# Side-chain chemistry of a minibinder against ribonuclease VapC

The binding site on ribonuclease VapC from a Bacillota bacterium mixes nonpolar helical surface with acidic and basic side chains. A binder must cover the greasy parts without stranding a charge away from water or a partner. The starting design, a 90-residue minibinder, meets this site with two helices. Every structure and binding effect described here is a computed prediction, not a measurement.

Target sequence: MRAVKVFVDTSAWIALLALKDAHHIHAEGAFAGLLAGNALVVTSNYIVDETVTWLRMRAGYEVAVSFREIIYQSQECSRLHLAWITEPIERKAWELFTRHPGLKLSLTDCTTAVLAAQLKLHIWSYDSDFAAIGCSVWAD

Starting design: DEDDEKKKKIKKKKKKFKKQIKKLKKLKKKAEKKAEKKDKEKDDDDDDDDDDLKDIIGILKGLIKMLALLAPPPDFKLLKKMEEKEEKKQ

Co-folded model of the target and the binder:
């Protein structure tokens, strides 16, 4: 049997890290359960960009740098895969973005949707708009 | 020997994780001391600076937990052998 693979978006990283986030308790338990079950965590460079930027503004330089270092160390241990948004993926994400003017999806959200569909991954996110566009949303 | 090379790689990875955990704990302690000092200088103040430091401390706790969960076990190969032996008992 293959281990579970989950695509972690910015809202999930923030929920895991920010004590006052409304989803923090759920995110802590979900992350611990995923790792105990030997799941592969997938994220993207666009999501790391957003999360590092959020941390820089909220918690300072040293915290933001530490998060990125943990991402790369985790990939070295094969516990995490950092996927890169290529030009073809970005173009498909732009098309998706323009098809849904009534939703509050960011362009980064659209790159997540495209990449997760190509990789056949469930998305761990607290943004309900992923389900609205037909993405497979992870449920623990 | 191939087994010896795997042990060296695991040991190096464990050392990296331990060093990063030490760094994060040092940052958390520094933030905690800064928050304690501000509390002593302000009697009844619930200002944004206190909330910011509490947020930073909370995020540092989260990072330490995240890194600890991602760290390889101390002796993964031995633990796997022990688990296989216990399964064979019953």
């Amino acid at each position: 049997m293959r281990a579970v693979k989950v695509f972690v978006d910015t809202s999930a990283w923030i929920a895991l890290l920010a004590l006052k986030d409304a989803h923090h308790i759920h995110a802590e338990g979900a992350f611990a359960g995923l790792l105990a079950g030997n799941a592969l965590v997938v994220t993207s460079n666009y999501i790391v960009d957003e999360t590092v930027t959020w941390l820089r503004m909220r918690a300072g330089y040293e915290v933001a740098v530490s998060f990125r270092e943990i991402i790369y160390q985790s990939q070295e241990c094969s516990r995490l895969h950092l996927a890169w948004i290529t030009e073809p993926i970005e173009r498909k994400a732009w098309e998706l973005f323009t098809r849904h003017p009534g939703l509050k999806l960011s362009l980064t959200d659209c790159t997540t949707a495209v990449l997760a569909a190509q990789l056949k991954l469930h998305i761990w996110s607290y943004d309900s708009d992923f389900a609205a566009i037909g993405c497979s949303v992870w449920a623990d | 020997d191939e087994d010896d090379e795997k042990k060296k790689k695991i040991k190096k990875k464990k050392k990296k994780f331990k060093k990063q955990i030490k760094k994060l704990k040092k940052l958390k302690k520094k933030a905690e001391k800064k928050a304690e000092k501000k509390d002593k200088e302000k009697d009844d103040d619930d200002d944004d600076d206190d909330d910011d430091l509490k947020d930073i401390i909370g995020i540092l706790k989260g990072l330490i937990k995240m890194l600890a969960l991602l760290a390889p076990p101390p002796d993964f190969k031995l633990l796997k052998k022990m688990e296989e032996k216990e399964e064979k008992k019953q």

Each candidate is built from and compared with the parent sequence, meaning the best design so far. Target residues are labelled as such; all others belong to the binder.

## 1. Lys13Glu + Leu24Gln

In helix 1, Lys13 hydrogen-bonds to the backbone of target Glu76 and rests on target Cys77, while Leu24 grazes target Ser66 and Ile70. The pair is expected to hurt binding. The hydrogen bond disappears, the binder shifts, and Met66 leaves target Phe31. Placing an acid near target Glu76 may be unfavorable.

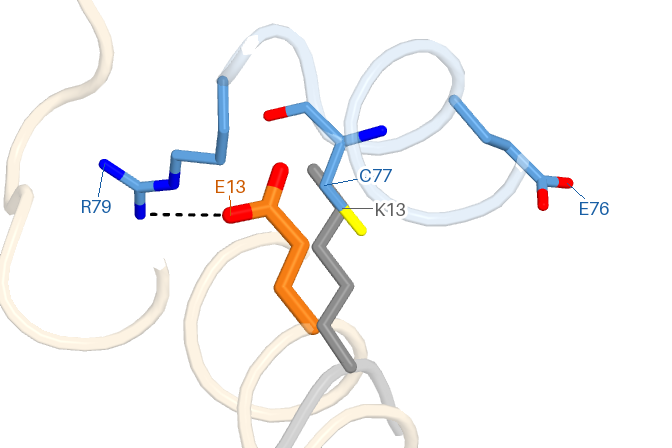
Lys13Glu beside target Glu76, Cys77 and Arg79, with the old side chain gray, the new one orange and target residues blue. In every panel, a dashed line is a polar contact in that particular model; some don't hold up in repeat predictions, and the text doesn't count them.

## 2. Lys23Met + Leu27Met + Ile56Val + Met66Trp

Lys23 forms a salt bridge with target Glu69, Leu27 touches target Glu62, and Ile56 touches target Ala59. Met66, in helix 2, nestles among target Trp13, Leu16, Phe31, Phe67 and Ile70. These mutations are expected to hurt, and no reliable binding mode emerges. A rigid indole may not fit where flexible methionine does, though the other changes could contribute.

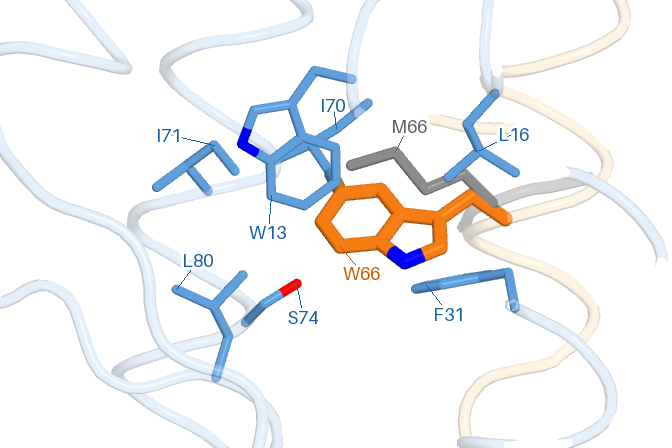
Met66Trp among target Trp13, Leu16, Phe31, Ile70 and neighboring residues.

## 3. Ile10Ser

Ile10, in helix 1, has no stable contact with the target. Serine here is expected to help, and the candidate becomes the parent sequence. Ser10 also stays clear of the target, but the Leu70 backbone gains a hydrogen bond to target Arg79. The contacts do not explain this distant effect.

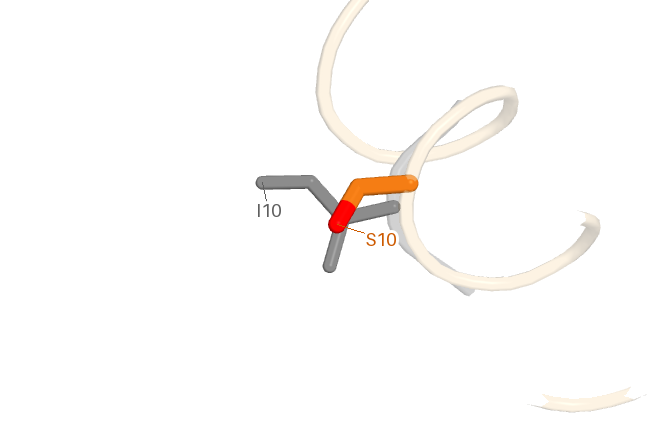
Ile10Ser, with no target residue near enough to draw.

## 4. Asp55Glu

Asp55, in helix 2, forms salt bridges with target Lys20 and Arg58. Lengthening it is expected to hurt. Glu55 keeps only the arginine, suggesting that in this setting the shorter acid sits better between the basic groups.

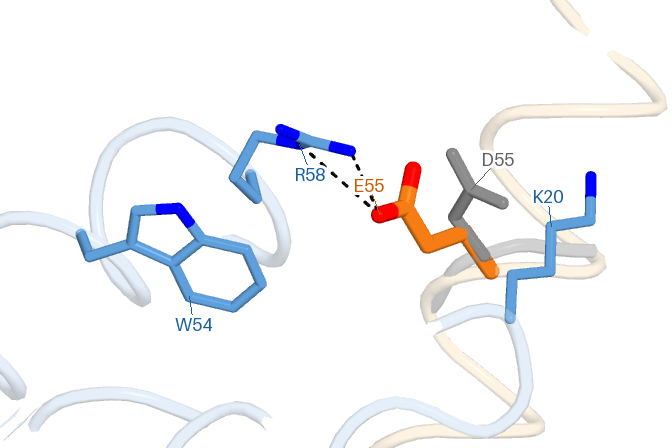
Asp55Glu near target Lys20, Trp54 and Arg58.

## 5. Lys23Leu + Asp55Glu

The same extension of Asp55 accompanies replacement of Lys23, the partner of target Glu69. Together they are expected to hurt severely. Glu55 again holds only target Arg58, and Leu23 merely brushes target Ser66. Gln20 loses target Glu69, while Lys13 and Phe17 leave target Cys77. Since Asp55Glu alone costs less, Lys23 probably helps anchor helix 1.

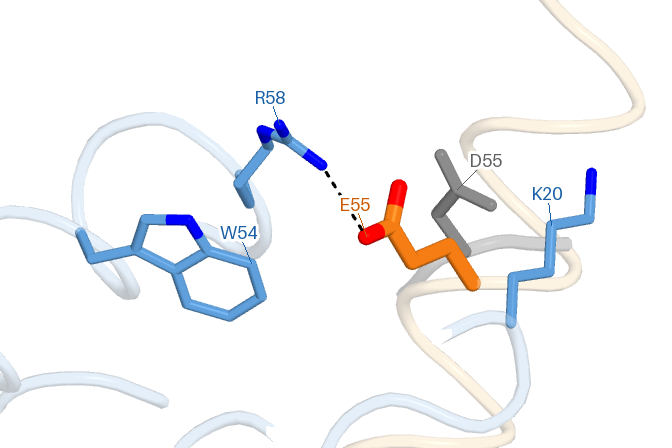
Asp55Glu with target Lys20, Trp54 and Arg58.

## 6. Lys13Ile + Asp44Lys + Gly58Asp + Lys61Glu

Lys13 contacts target Glu76 and Cys77, and Gly58 skims target Leu17 and Leu19. Lys61 and the loop residue Asp44 have no lasting partners. Binding is expected to stay about level, so the parent sequence stands. Ile13 keeps target Cys77 without the hydrogen bond, while Asp58 and Glu61 reach target Leu19. Gains and losses may cancel, or each may be small.

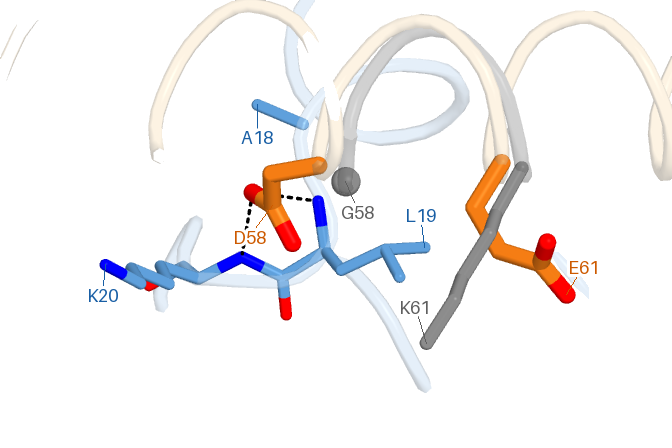
Gly58Asp + Lys61Glu beside target Ala18, Leu19 and Lys20.

## 7. Leu24Lys + Ile59Phe + Leu63Trp + Leu70Glu

Leu24 lies at the margin, Ile59 meets target Trp54 and Ala59, and Leu63 meets target Leu17, Val63 and Phe67. Leu70 sits against target Phe31, Leu35 and Ser74. The set is expected to hurt greatly, with no dependable pose predicted. Crowding by the new rings and burial of a carboxylate are both plausible causes.

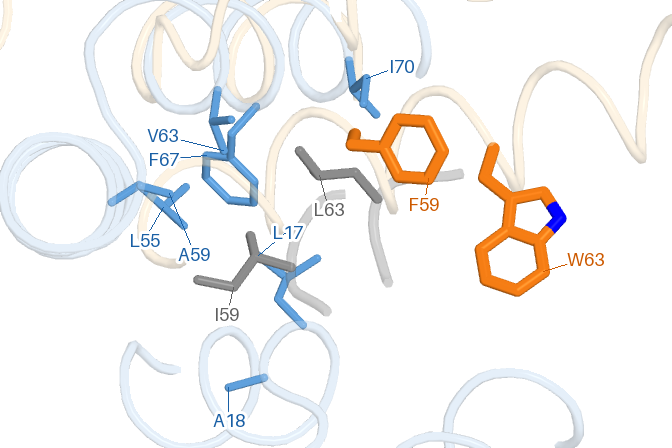
Leu63Trp + Ile59Phe laid onto the parent's pose, near target Leu17, Ala59, Val63 and Phe67.

## 8. Leu27Val + Asp55Glu + Ile56Ala + Leu60Thr

Leu27, Ile56 and Leu60 lean on target Glu62, Ala59 and Val63 respectively, and Asp55 bridges target Lys20 and Arg58. This combination is expected to help and is carried forward. The smaller residues keep their partners, and Glu55 pairs with the arginine alone. Leu24 now reaches target Ser66, and Ile59 adds target Ala18 and Arg58. Reduced bulk may let the helices settle closer, outweighing a mutation that is unfavorable by itself.

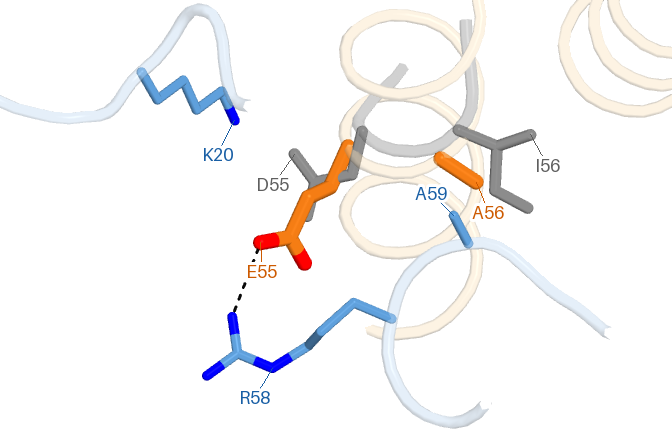
Asp55Glu + Ile56Ala near target Lys20, Arg58 and Ala59.

## 9. Glu55Asp + Gly58Val + Gly62Met + Leu70Trp

Glu55 pairs with target Arg58, and both glycines skim target Leu17. Leu70 occupies a pocket lined by target Phe31, Leu35, Ser74 and Leu80. The candidate is expected to hurt binding badly. Val58 touches target Leu19, Met62 reaches target His24 and Glu28, and Trp70 extends to target Trp13 and Val41. However, the backbone bond from position 70 to target Arg79 vanishes, as does a bridge from Lys23 to target Glu62. The added bulk may disturb how the helices sit.

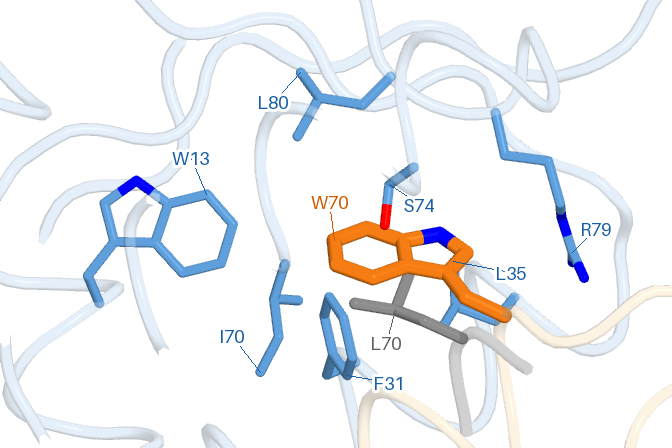
Leu70Trp among target Trp13, Phe31, Leu35, Arg79 and Leu80.

## 10. Leu63Val + Leu69Ile

Leu63 spans target Leu17, Val63, Ser66, Phe67 and Ile70, while Leu69 touches target Ala32. Switching to β-branched residues is expected to hurt. Ile69 adds target Phe31, but the binder's Val63 retains only target Leu17 and Val63, and Leu70 loses target Leu80. Valine is probably too short for the central patch.

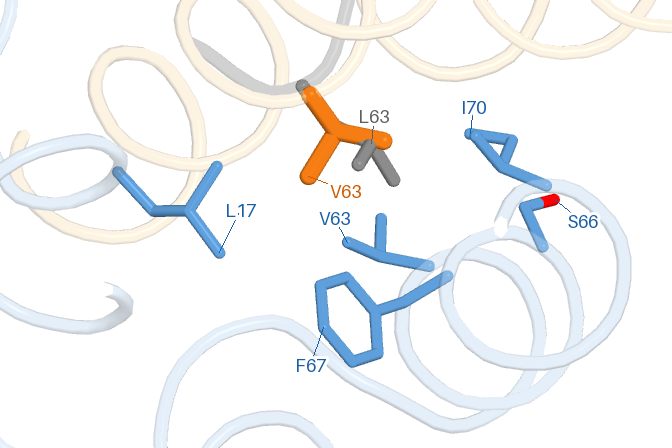
Leu63Val facing target Leu17, Val63, Ser66, Phe67 and Ile70.

## 11. Leu24Val + Glu55Asp

Leu24 rests on target Ser66, and Glu55 pairs with target Arg58. Shortening both is expected to hurt. Val24 hardly reaches the serine, and Asp55 switches to target Lys20. Lys13 loses its hydrogen bond, and Lys30 replaces Lys23 at target Glu62. The preferred acid at position 55 may depend on its neighbors, although Leu24Val could account for the loss.

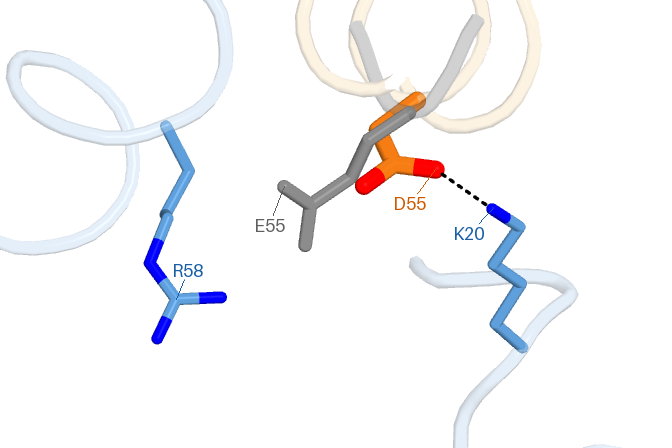
Glu55Asp between target Lys20 and Arg58.

## 12. Leu69Ser

Leu69, near the end of helix 2, covers target Ala32. A serine in its place is expected to hurt. Ser69 only grazes target Phe31, Leu35 and Arg79, so the likely cost is leaving nonpolar surface uncovered.

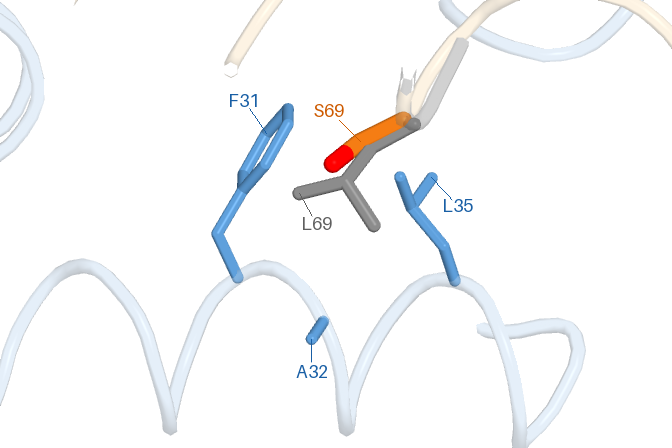
Leu69Ser near target Phe31, Ala32 and Leu35.

## 13. Lys65His + Leu70Gln

Lys65 forms a salt bridge with target Glu28, and Leu70 fills the pocket beside target Phe31 and Leu35. These substitutions are expected to hurt severely, and the binder finds no convincing placement. Histidine is short and mostly neutral, while glutamine brings a polar amide to a greasy pocket. Either could be responsible.

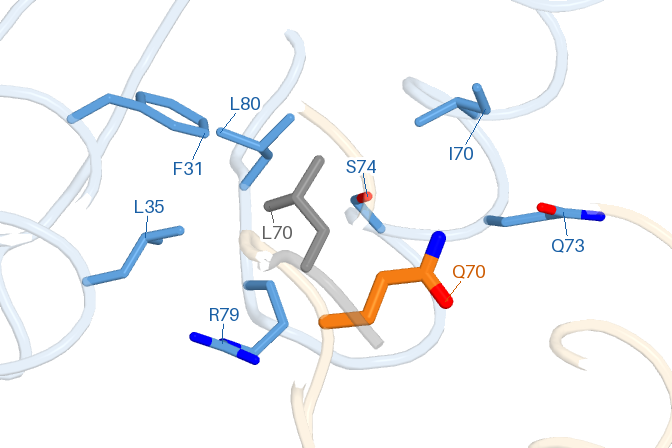
Leu70Gln laid onto the parent's pose, near target Phe31, Leu35, Ser74 and Leu80.

## 14. Lys13Glu + Lys23Thr + Ala56Ser + Lys65Met

Lys13 contacts target Glu76 and Cys77, Lys23 bridges target Glu62 and Glu69, and Lys65 pairs with target Glu28. Ala56 touches target Ala59. The changes are expected to hurt a great deal. Ser56 keeps its partner, but none of the lysine replacements makes a firm contact. Lys16 and Phe17 also come away from the target. Removing positive charge opposite the target's acids is the likeliest explanation.

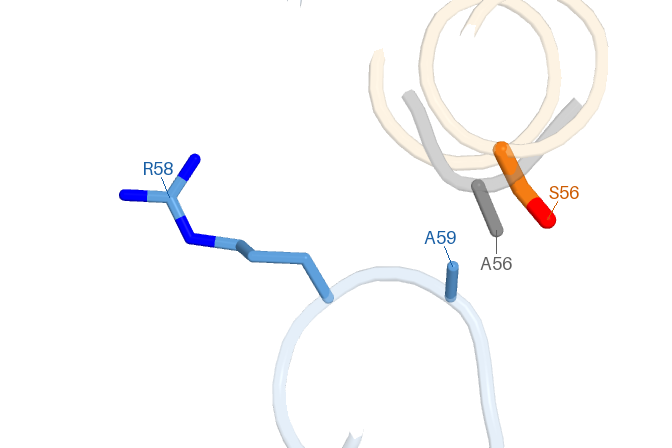
Ala56Ser beside target Arg58 and Ala59.

## 15. Gly58Ala + Leu70Phe

Gly58 lies close to target Leu17 and Leu19, and Leu70 sits in its nonpolar pocket. Enlarging both is expected to hurt. Ala58 touches target Leu19, and Phe70 adds target Trp13 and Val41 while keeping the backbone bond to target Arg79. Yet Lys23 loses target Glu62. As with tryptophan, a ring here may shift the binder, though this mutation is not isolated.

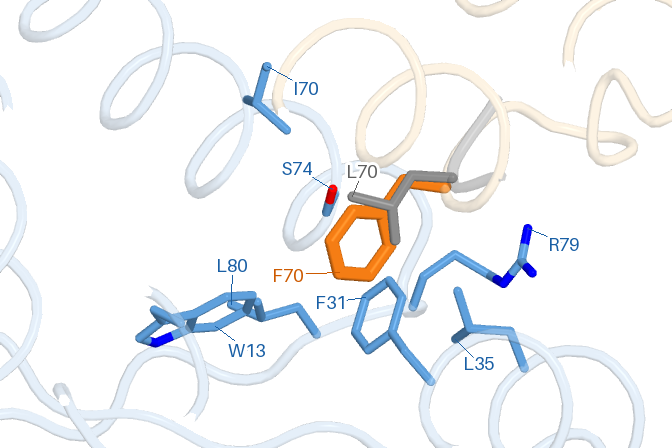
Leu70Phe among target Trp13, Phe31, Leu35, Arg79 and Leu80.

## 16. Gly58Asp + Lys65Arg

Gly58 offers no side chain to the target loop around Leu19, and Lys65 pairs with target Glu28. The mutations are expected to help, and both enter the parent sequence. Asp58 lies against target Leu19 and forms a salt bridge with target Lys20. Arg65 keeps target Glu28, while Met66 loses target Ile70. The new bridge, absent in candidate 6, may supply the gain, but arginine could share the credit.

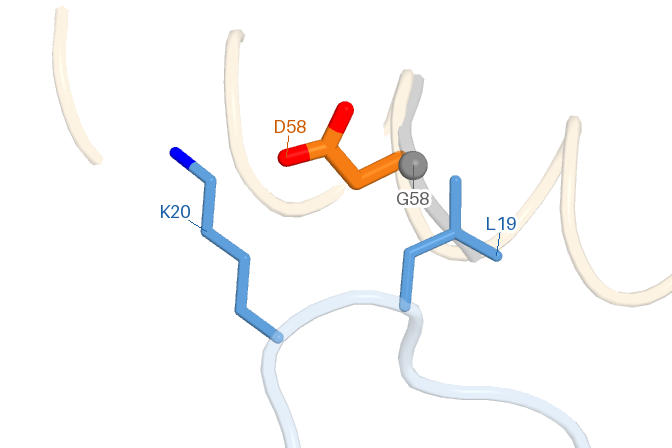
Gly58Asp beside target Leu19 and Lys20.

## 17. Asp75Gln

Asp75, in the loop after helix 2, makes no persistent target contact. Neutralizing it is expected to hurt. Gln75 is equally detached, but Ala71 loses a backbone hydrogen bond to target Arg79, while helix 1 gains some packing. An indirect effect on the loop is possible, though the contacts leave the cause open.

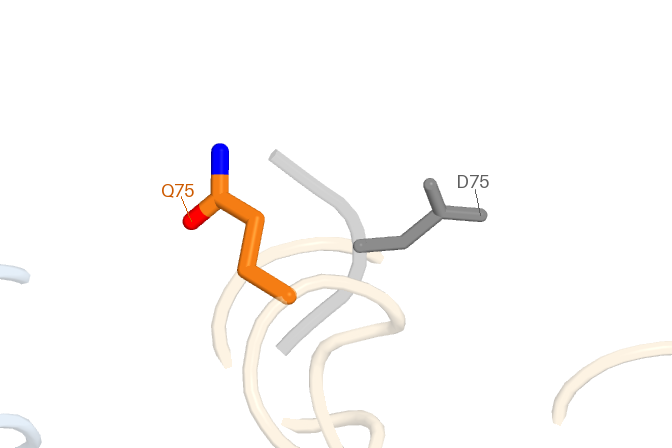
Asp75Gln with the old binder laid onto the new pose and no target residue near enough to draw.

## 18. Phe17Leu + Gln20Phe + Asp58Ser + Leu69Met

Phe17 covers target Gln73 and Cys77, and Gln20 hydrogen-bonds to target Glu69. Asp58 pairs with target Lys20, and Leu69 touches target Phe31 and Ala32. This set is expected to hurt markedly. Leu17 of the binder loses contact, Phe20 trades the hydrogen bond for packing, and Ser58 bonds to the backbone of target Leu19 instead of bridging. Met69 adds target Glu28, but Lys16 releases target Glu76. The new contacts apparently cannot replace the lost ones.

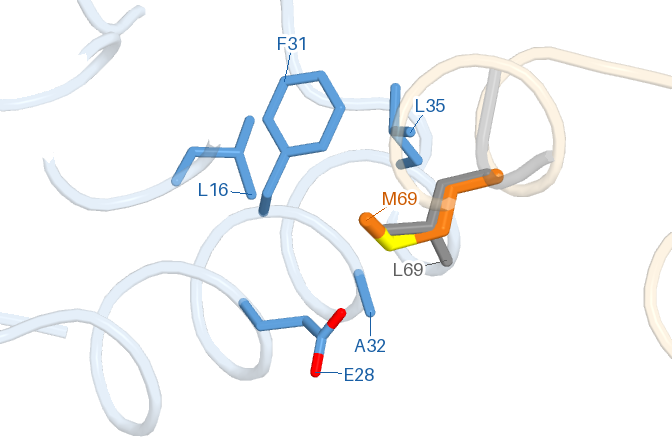
Leu69Met near target Leu16, Glu28, Phe31, Ala32 and Leu35.

## 19. Lys16Arg + Leu24Phe + Ile59Pro + Leu67Phe

Lys16 pairs with target Glu76, Leu24 touches target Ser66, and Leu67 touches target Ile70. Ile59 rests on target Trp54, Arg58 and Ala59. The candidate is expected to hurt greatly and yields no trustworthy complex. Proline probably disrupts helix 2, and the phenylalanines may crowd the interface.

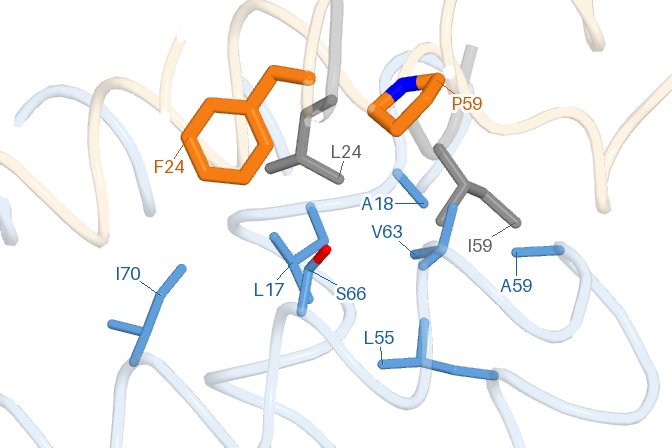
Ile59Pro + Leu24Phe near target Leu17, Leu55, Ala59, Ser66 and Ile70.

## The resulting design

Candidate 16 is the best overall, carrying Ile10Ser + Leu27Val + Asp55Glu + Ile56Ala + Gly58Asp + Leu60Thr + Lys65Arg. Its interface is confidently modelled, and it is predicted to bind far better than the starting design.

Final sequence: DEDDEKKKKSKKKKKKFKKQIKKLKKVKKKAEKKAEKKDKEKDDDDDDDDDDLKEAIDITKGLIRMLALLAPPPDFKLLKKMEEKEEKKQ

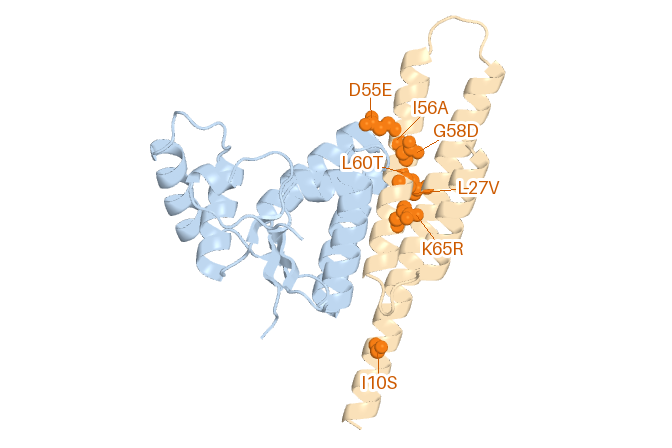
The final complex, with the target pale blue, the binder pale orange and side chains that differ from the start as orange spheres.

## What the predictions favor

The predictions favor medium-sized nonpolar side chains along helix 2. Ile59, Leu63, Met66, Leu67, Leu69 and Leu70 cover a surface that includes target Trp54, Leu17, Phe67, Ile70, Phe31 and Leu35. Smaller residues at positions 27, 56 and 60 are favored as a group.

Around this core, the preferred charges complement the target. Lys16, Lys23 and Arg65 face target Glu76, Glu62, Glu69 and Glu28, while Glu55 and Asp58 meet target Arg58 and Lys20. Lys13, Phe17 and Gln20 complete the helix 1 contact. Ser10 and Asp75 are also preferred, despite making no steady contact.

The changes to avoid are aromatic rings in the helix 2 core, polar residues at positions 69 and 70, a shorter side chain at 63, proline at 59, an acid at 13 and loss of positive charge at 23 or 65. Most of these appear only in combinations, so their individual costs remain uncertain.